Student: The target is isopropylmalate/homocitrate/citramalate synthase from Cyanophyceae.

Target sequence: MTLQETLFPRSRYYGQPLAEHLNFNQALQEFTNRVAITCSLETGGKISPTEAVQQLETLWQQLQQAKEQLAIDQKLK

Starting nanobody, numbered sequentially: EVQLLESGGGEVQPGGSLRLSCAASGFTFILYSMSWYRQAPGKQREWVSHINTLGRTYYAESVKGRFTISRDNAKNTLYLQMSSLRAEDTAVYYCARVEGLFPGQPAVWGQGTLVTVKP

Computed backbone of the complex, before any changes:
């Protein structure tokens, strides 16, 4: 990250207040953390293996949605 | 059933402080990112702040340095600490659960709590 990017944030992303944070890496990090939480819940017996698989399937669908959204908007980000 | 119940709104004078709370139930709170939105009379609902499951926080430019979002995963509660309040902060404030992996994707909404900053 350059000094200019630190001192002059990308305020020009007016239509989406989080546009500067709508990159695939942030979605991937959030996905990874939610997978880790799901694993912890199953390990601790708070959800069943079936429930854990269902949560992972939901998270995978959300990651695919994030990828598709970025492809649709990639020239605007 | 997923429910979000905001509280802590009220009247304050300019420069004052308020702490909003959002009690969450009906879902596994730690699995979701959470946001605050607000809607002033006659205006569209606008994003205010967001906190993800890693604890990273994001703020609209208009509230940076004045508002602090936080969460207590043990209490299933989202907070918004508001300070240096201004008349333009007058709005109904809404807690929101974010369905996607991005901070700006709207989800389940609470009923709202009114914040009035009197001149």
């Amino acid at each position: 990250m350059t000094l200019q990017e630190t001192l002059f944030p990308r305020s020009r992303y007016y239509g989406q207040p989080l546009a500067e944070h709508l990159n695939f890496n942030q979605a991937l990090q959030e996905f990874t953390n939610r997978v880790a939480i799901t694993c912890s819940l199953e390990t601790g017996g708070k959800i069943s293996p079936t429930e854990a698989v269902q949560q992972l399937e939901t998270l995978w669908q959300q990651l695919q949605q994030a990828k598709e959204q970025l492809a649709i908007d990639q020239k605007l980000k | 059933e997923v429910q979000l119940l905001e509280s802590g709104g009220g009247e304050v004078q300019p420069g004052g402080s308020l702490r909003l709370s959002c009690a969450a139930s009906g879902f596994t709170f730690i699995l979701y990112s959470m946001s605050w939105y607000r809607q002033a009379p006659g205006k569209q609902r606008e994003w205010v702040s967001h906190i993800n499951t890693l604890g990273r926080t994001y703020y609209a430019e208009s509230v940076k340095g004045r508002f602090t979002i936080s969460r207590d995963n043990a209490k299933n509660t989202l907070y918004l600490q508001m300070s240096s309040l201004r008349a333009e902060d007058t709005a109904v404030y809404y807690c929101a659960r974010v369905e996607g992996l991005f901070p700006g994707q709207p989800a389940v909404w609470g009923q709202g709590t009114l914040v009035t900053v009197k001149p």

Tutor: Every structure and every change in binding discussed here is a computed estimate, not a measurement.

Student: The binder's Phe102, in CDR3, rests against the target's Leu22, Ala27, Ala66 and Leu70. Is Phe102→Leu likely to gain or lose affinity?

Tutor: Likely to gain, so it becomes the running best. Leucine keeps only the Ala27 contact. Perhaps a smaller hydrophobic side chain sits more easily against these helices, but the contacts don't explain the gain.

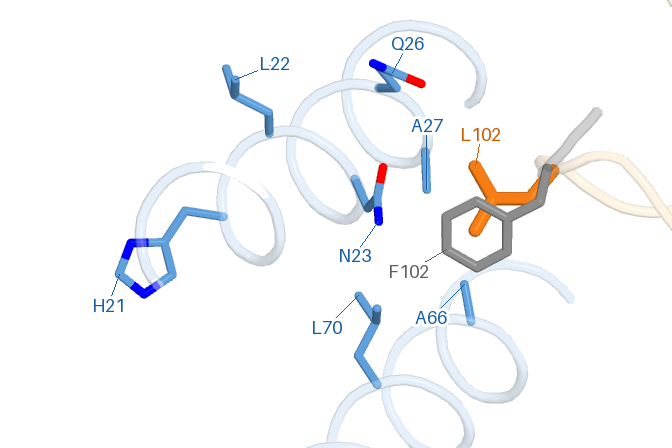
Phe102→Leu, with the old side chain gray, the new one orange and target residues, including Leu22, Ala27, Ala66 and Leu70, blue. Throughout, dashed lines are the polar contacts of just the one model drawn; the description keeps to bonds found in a majority of the models.

Student: In CDR1, Leu31 touches target Arg34 and Ile37, with a backbone hydrogen bond to Arg34. Would Leu31→Asp mature affinity?

Tutor: No, predicted affinity erodes, and no reliable pose emerges. Aspartate could in principle pair with arginine, but losing hydrophobic cover for Ile37 probably costs more.

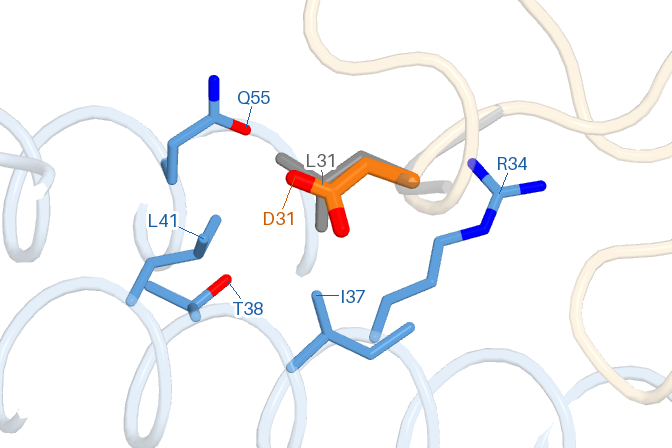
Leu31→Asp, overlaid on the earlier pose beside target Arg34, Ile37 and Leu41.

Student: Binder Leu101 nestles among target Ala27, Glu30, Phe31, Arg34, Gln62 and Leu63, while Leu102 touches Ala27. Will the target be bound less tightly after Leu101→Phe + Leu102→Gln?

Tutor: Yes, far less tightly, by prediction, with no dependable placement. The ring may crowd the pocket between the helices, or glutamine may be too polar. This variant can't separate the two.

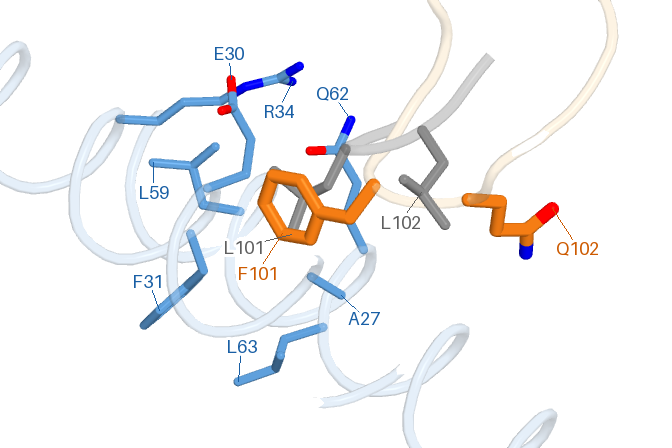
Leu101→Phe + Leu102→Gln, with target Ala27, Phe31 and Leu63.

Student: CDR3's Glu99 makes a backbone hydrogen bond to target Gln62. Should Glu99→Asp gain or lose affinity?

Tutor: It is expected to gain, and is carried forward. The backbone now bonds to target Arg34 as well as Gln62. Shortening the side chain while keeping its charge may let the loop settle closer.

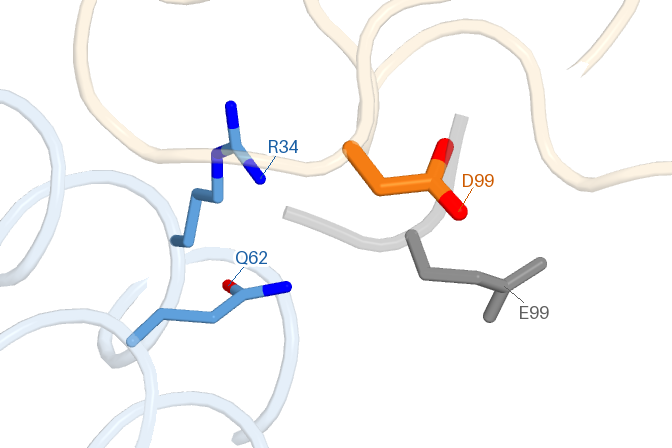
Glu99→Asp, with target Arg34 and Gln62.

Student: Thr53 in CDR2 lies against target Glu30 and hydrogen-bonds to Glu30 and Asn33 through both backbone and side chain. Is Thr53→Phe an affinity-maturing change?

Tutor: No, computed affinity falls sharply, and the pose becomes uncertain. Phenylalanine has no hydroxyl for those side-chain bonds, and its bulk probably pushes the backbone away too.

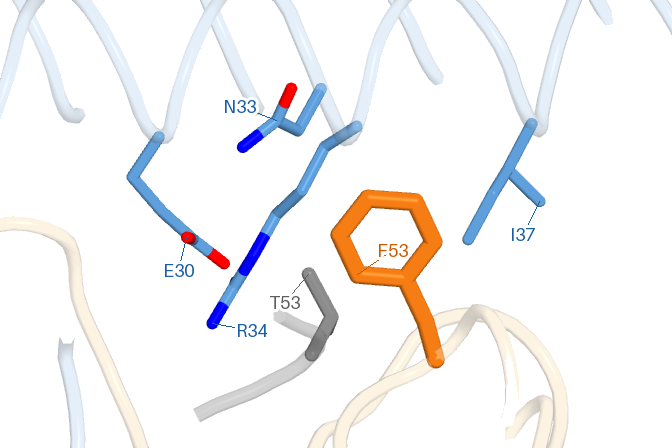
Thr53→Phe, with target Glu30, Asn33 and Arg34.

Student: Binder Gly100 bonds through its backbone to target Arg34. Does Gly100→Leu loosen binding?

Tutor: Yes, predicted binding is much looser, with no convincing pose. Glycine takes little room and allows unusual backbone angles, either of which may help seat neighbouring Leu101.

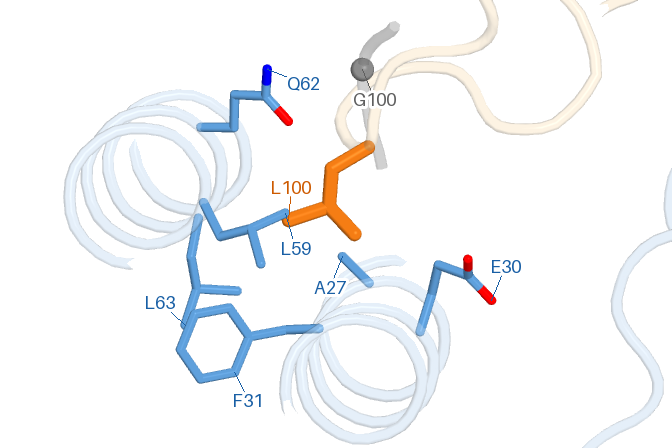
Gly100→Leu, with target Glu30, Phe31 and Gln62.

Student: CDR3's Pro103 has no consistent target contact in the running best. Is a gain or a loss likely from Pro103→Met?

Tutor: A predicted loss. Methionine finds no lasting partner either, the binder shifts, and its Arg56 and Leu102 leave target Gln26 and Ala27, respectively. Proline's rigidity may hold the loop in shape.

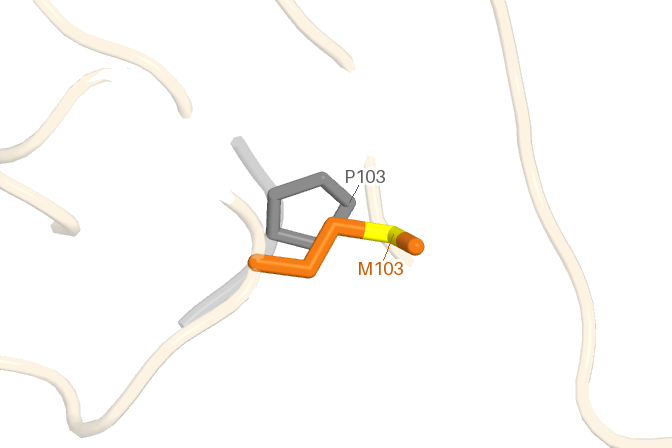
Pro103→Met, with no target residue near enough to draw.

Student: In CDR1, Thr28 grazes target Leu41, and Ser33 hydrogen-bonds to target Glu30 and Arg34. Would Thr28→Ile + Ser33→Ala mature affinity?

Tutor: Yes, modelled affinity improves, and both join the running best. Ile28 packs against Leu41, Ala33 only brushes Glu30 and Arg34, and binder Pro103 now meets target Pro17. Added hydrophobic contact may outweigh the lost hydrogen bonds, though neither substitution can be credited alone.

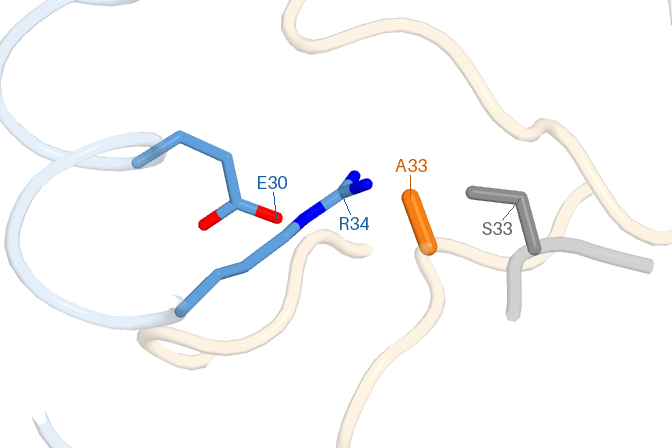
Ser33→Ala, with target Glu30 and Arg34.

Student: Binder Thr53 bonds to target Glu30 and Asn33 and also touches Arg34, while Arg56, in the same loop, leans on target Gln26. Is the target held less tightly after Thr53→Glu + Arg56→Tyr?

Tutor: Yes, much less tightly in the prediction, which offers no trustworthy pose. A carboxylate beside Glu30 plausibly causes repulsion, although the tyrosine may contribute.

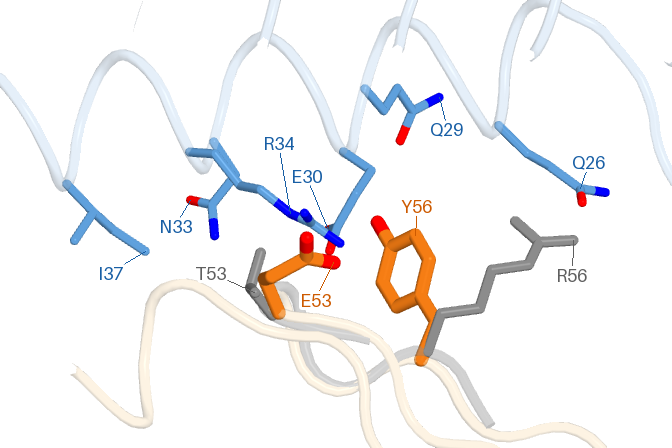
Thr53→Glu + Arg56→Tyr, overlaid on the earlier pose beside target Gln26, Glu30 and Asn33.

Student: Binder Asp99 has backbone bonds to target Arg34 and Gln62, and Leu101 fills the pocket around target Phe31. Which way is affinity likely to move with Asp99→Ser + Leu101→Ile?

Tutor: It is predicted to fall. Ser99 loses the Gln62 bond, and Ile101 keeps the pocket contacts except Arg34. Binder Leu102 leaves target Gln26 and Ala27, and binder Tyr58 trades its Gln26 bond for contact with target His21. Either the lost charge or isoleucine's different branching could reseat the loop.

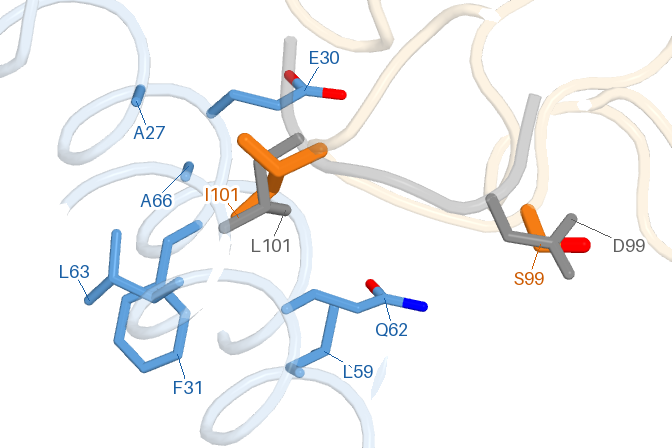
Asp99→Ser + Leu101→Ile, with target Phe31, Gln62 and Leu63.

Student: Binder Ile28 touches target Leu41, and Leu102 now reaches target Gln26, Ala27, Ala66 and Leu70. Would Ile28→Thr + Leu102→Phe count as maturation?

Tutor: No, restoring these starting residues greatly erodes predicted affinity. The pose moves, Thr28 hardly reaches Leu41, and Phe102 meets target Asn23, Ala27 and Ala66. That fits the earlier preference for leucine at 102, but leaves position 28's share unknown.

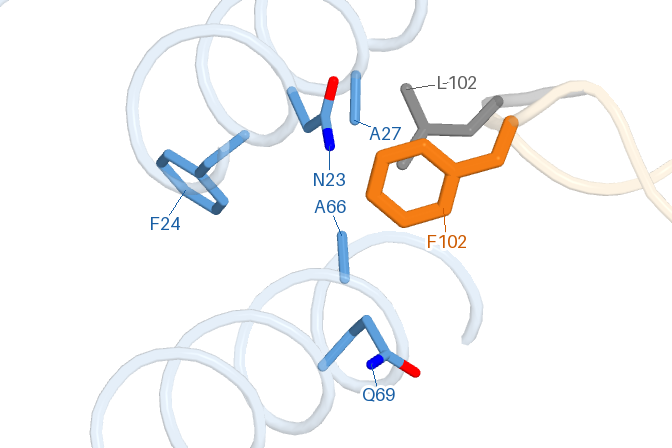
Leu102→Phe, with the old binder overlaid on the new pose near target Asn23, Ala27 and Ala66.

Student: CDR3's Gly104 just skims target Pro17. Will Gly104→Lys weaken binding?

Tutor: Yes, weaker binding is expected. Lysine finds no stable contact, and the binder moves. Its Leu102 gains target Gln69, but its Leu31 loses the Arg34 bond, and its Trp47 and Tyr58 leave target Pro17 and Leu22. The loop may need glycine's flexibility here.

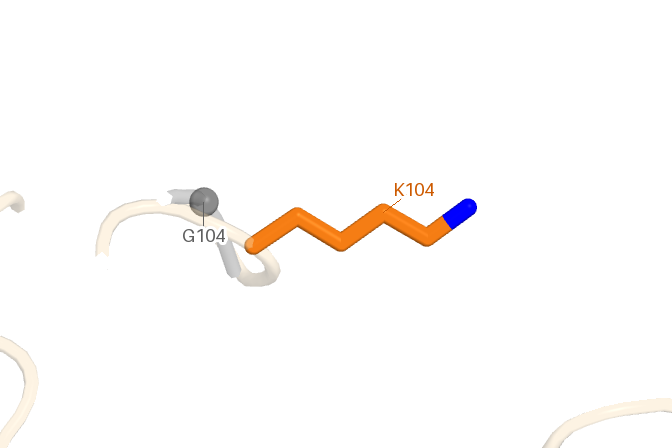
Gly104→Lys, with the old binder overlaid on the new pose and no target residue near enough to draw.

Student: CDR2's Leu54 sits against target Gln29 and Asn33. Does Leu54→Phe stand to gain or lose affinity?

Tutor: To lose heavily, by prediction. The ring adds contact with target Glu30, but the pose changes, binder Thr53 loses its backbone bond to Asn33, and binder Trp47 and Tyr58 again leave Pro17 and Leu22. Extra bulk seems to buy one contact by disturbing others.

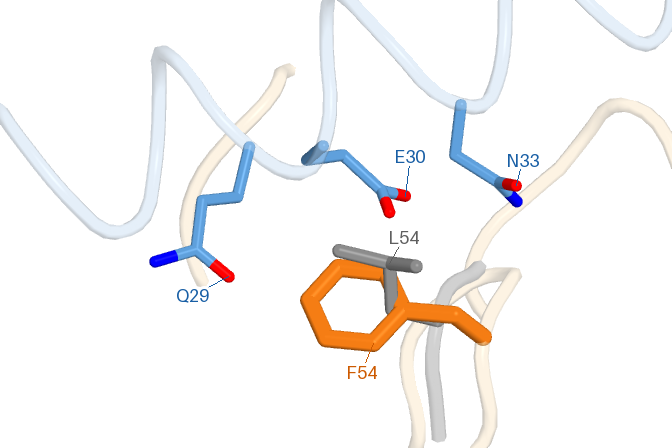
Leu54→Phe, with target Gln29, Glu30 and Asn33.

Student: Binder Gly100 still has its backbone bond to target Arg34. Could Gly100→Asn mature affinity?

Tutor: No, computed affinity drops steeply. That bond survives, but the binder repositions, separating its Trp47, Thr53 and Tyr58 from target Pro17, Arg34 and Leu22, respectively. Both polar asparagine and hydrophobic leucine fare badly, suggesting that size or backbone geometry is the constraint.

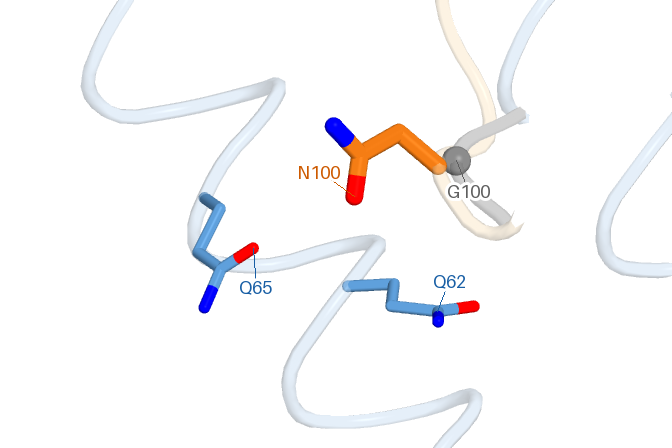
Gly100→Asn, with the old binder overlaid on the new pose near target Gln62 and Gln65.

Student: Binder Arg56 touches target Gln26, and Pro103 now rests on target Pro17 and Leu22. Is binding less tight after Arg56→Asn + Pro103→Glu?

Tutor: Yes, it is predicted to be far weaker. In an altered pose, Asn56 meets target Phe8 and Glu103 has no steady partner. Binder Trp47 loses Pro17, and binder Tyr58 loses Leu22 and its Gln26 bond. Charge probably suits that nonpolar patch poorly, though either substitution could be responsible.

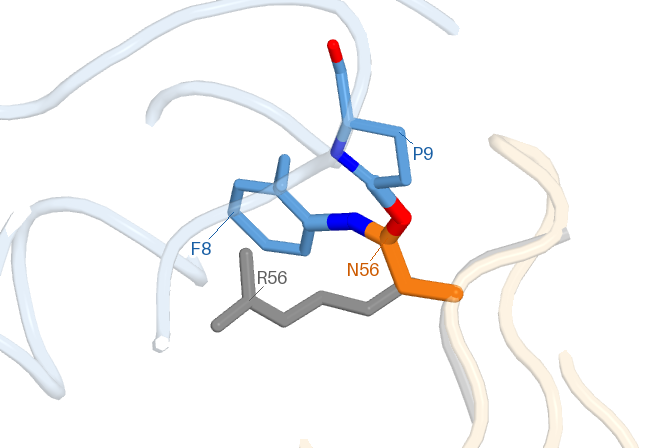
Arg56→Asn, with the old binder overlaid on the new pose near target Phe8 and Pro9.

Student: Starting from those same Pro17 and Leu22 contacts, is Pro103→Ser likely to gain or lose affinity?

Tutor: Likely to lose a great deal. Serine leaves both and merely grazes target Gln69, while binder Tyr58 loses Leu22. Together with the methionine variant, this suggests that proline's ring shapes the loop as well as providing contact.

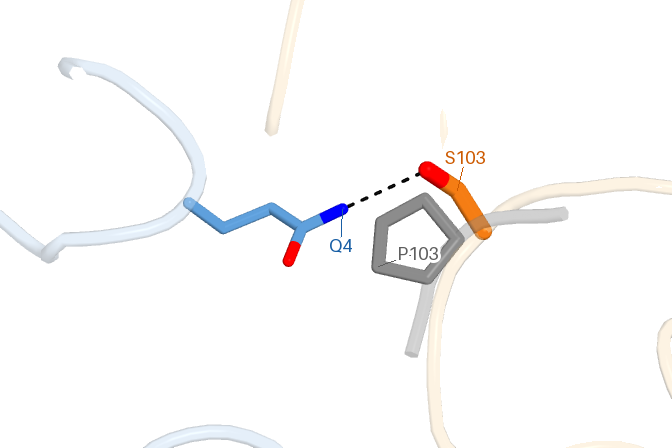
Pro103→Ser, with the old binder overlaid on the new pose near target Gln4.

Student: Binder Ala33 lightly touches target Glu30 and Arg34. Would Ala33→Asp be affinity-maturing?

Tutor: No, modelled affinity erodes severely, and no clear pose remains. Repulsion from Glu30, or the cost of burying a charge, may outweigh any attraction to Arg34.

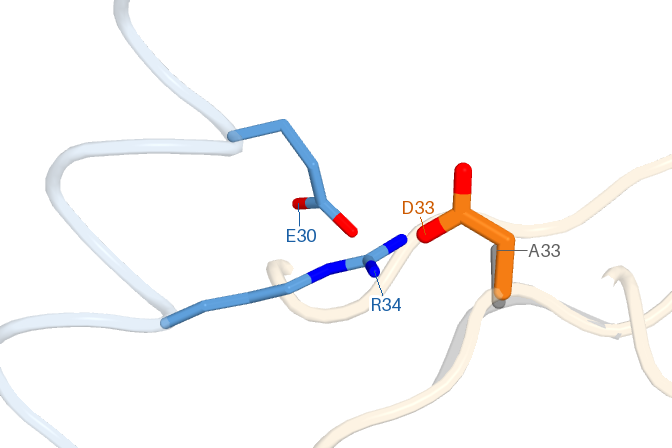
Ala33→Asp, overlaid on the earlier pose beside target Glu30 and Arg34.

Student: Binder Leu101 still occupies the pocket that includes target Ala27, Phe31 and Leu63. Will the target be bound less tightly after Leu101→Trp?

Tutor: Yes, far less tightly, according to a prediction that cannot place the binder reliably. Tryptophan is probably too large for the pocket, consistent with the earlier variant containing Phe101.

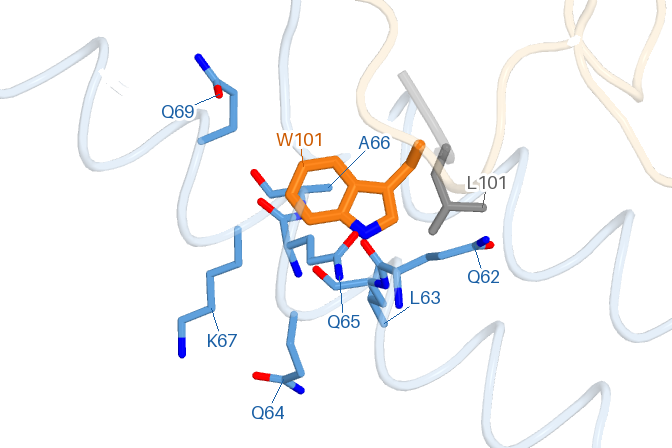
Leu101→Trp, overlaid on the earlier pose beside target Gln62, Leu63 and Ala66.

Student: Which design is best overall?

Tutor: The one carrying Thr28→Ile + Ser33→Ala + Glu99→Asp + Phe102→Leu. It is predicted to bind far better than the start, with a confidently modelled interface.

Final sequence: EVQLLESGGGEVQPGGSLRLSCAASGFIFILYAMSWYRQAPGKQREWVSHINTLGRTYYAESVKGRFTISRDNAKNTLYLQMSSLRAEDTAVYYCARVDGLLPGQPAVWGQGTLVTVKP

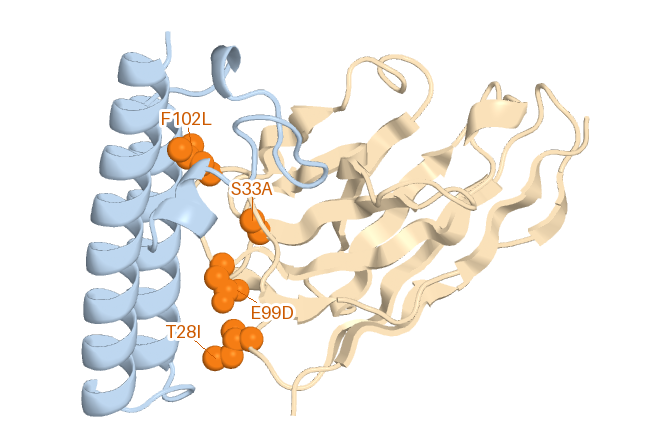
The final complex, with the target pale blue, the binder pale orange and side chains that differ from the start as orange spheres.

Student: What does this target want from a binder?

Tutor: The predictions favor leucines at binder positions 101 and 102, fitted against the target's helices. Around them, they favor Asp99 and Gly100 for backbone bonds to target Arg34, Pro103 against target Pro17 and Leu22, and glycine at 104.

In CDR2, the preference is for small, hydroxyl-bearing Thr53 bonded to target Glu30 and Asn33, with Leu54 alongside and Arg56 and Tyr58 meeting target Gln26. In CDR1, hydrophobic Ile28, Ile30 and Leu31 cover target Ile37 and Leu41, while position 33 stays small and uncharged. Framework Tyr37, Gln44, Arg45 and Trp47 contact the target's loop from Tyr14 to Pro17, though no variant tests them.

The predictions argue against aromatic rings at binder positions 53, 54, 101 and 102, against negative charge at 31, 33 and probably 53, and against replacing Gly100, Pro103 or Gly104.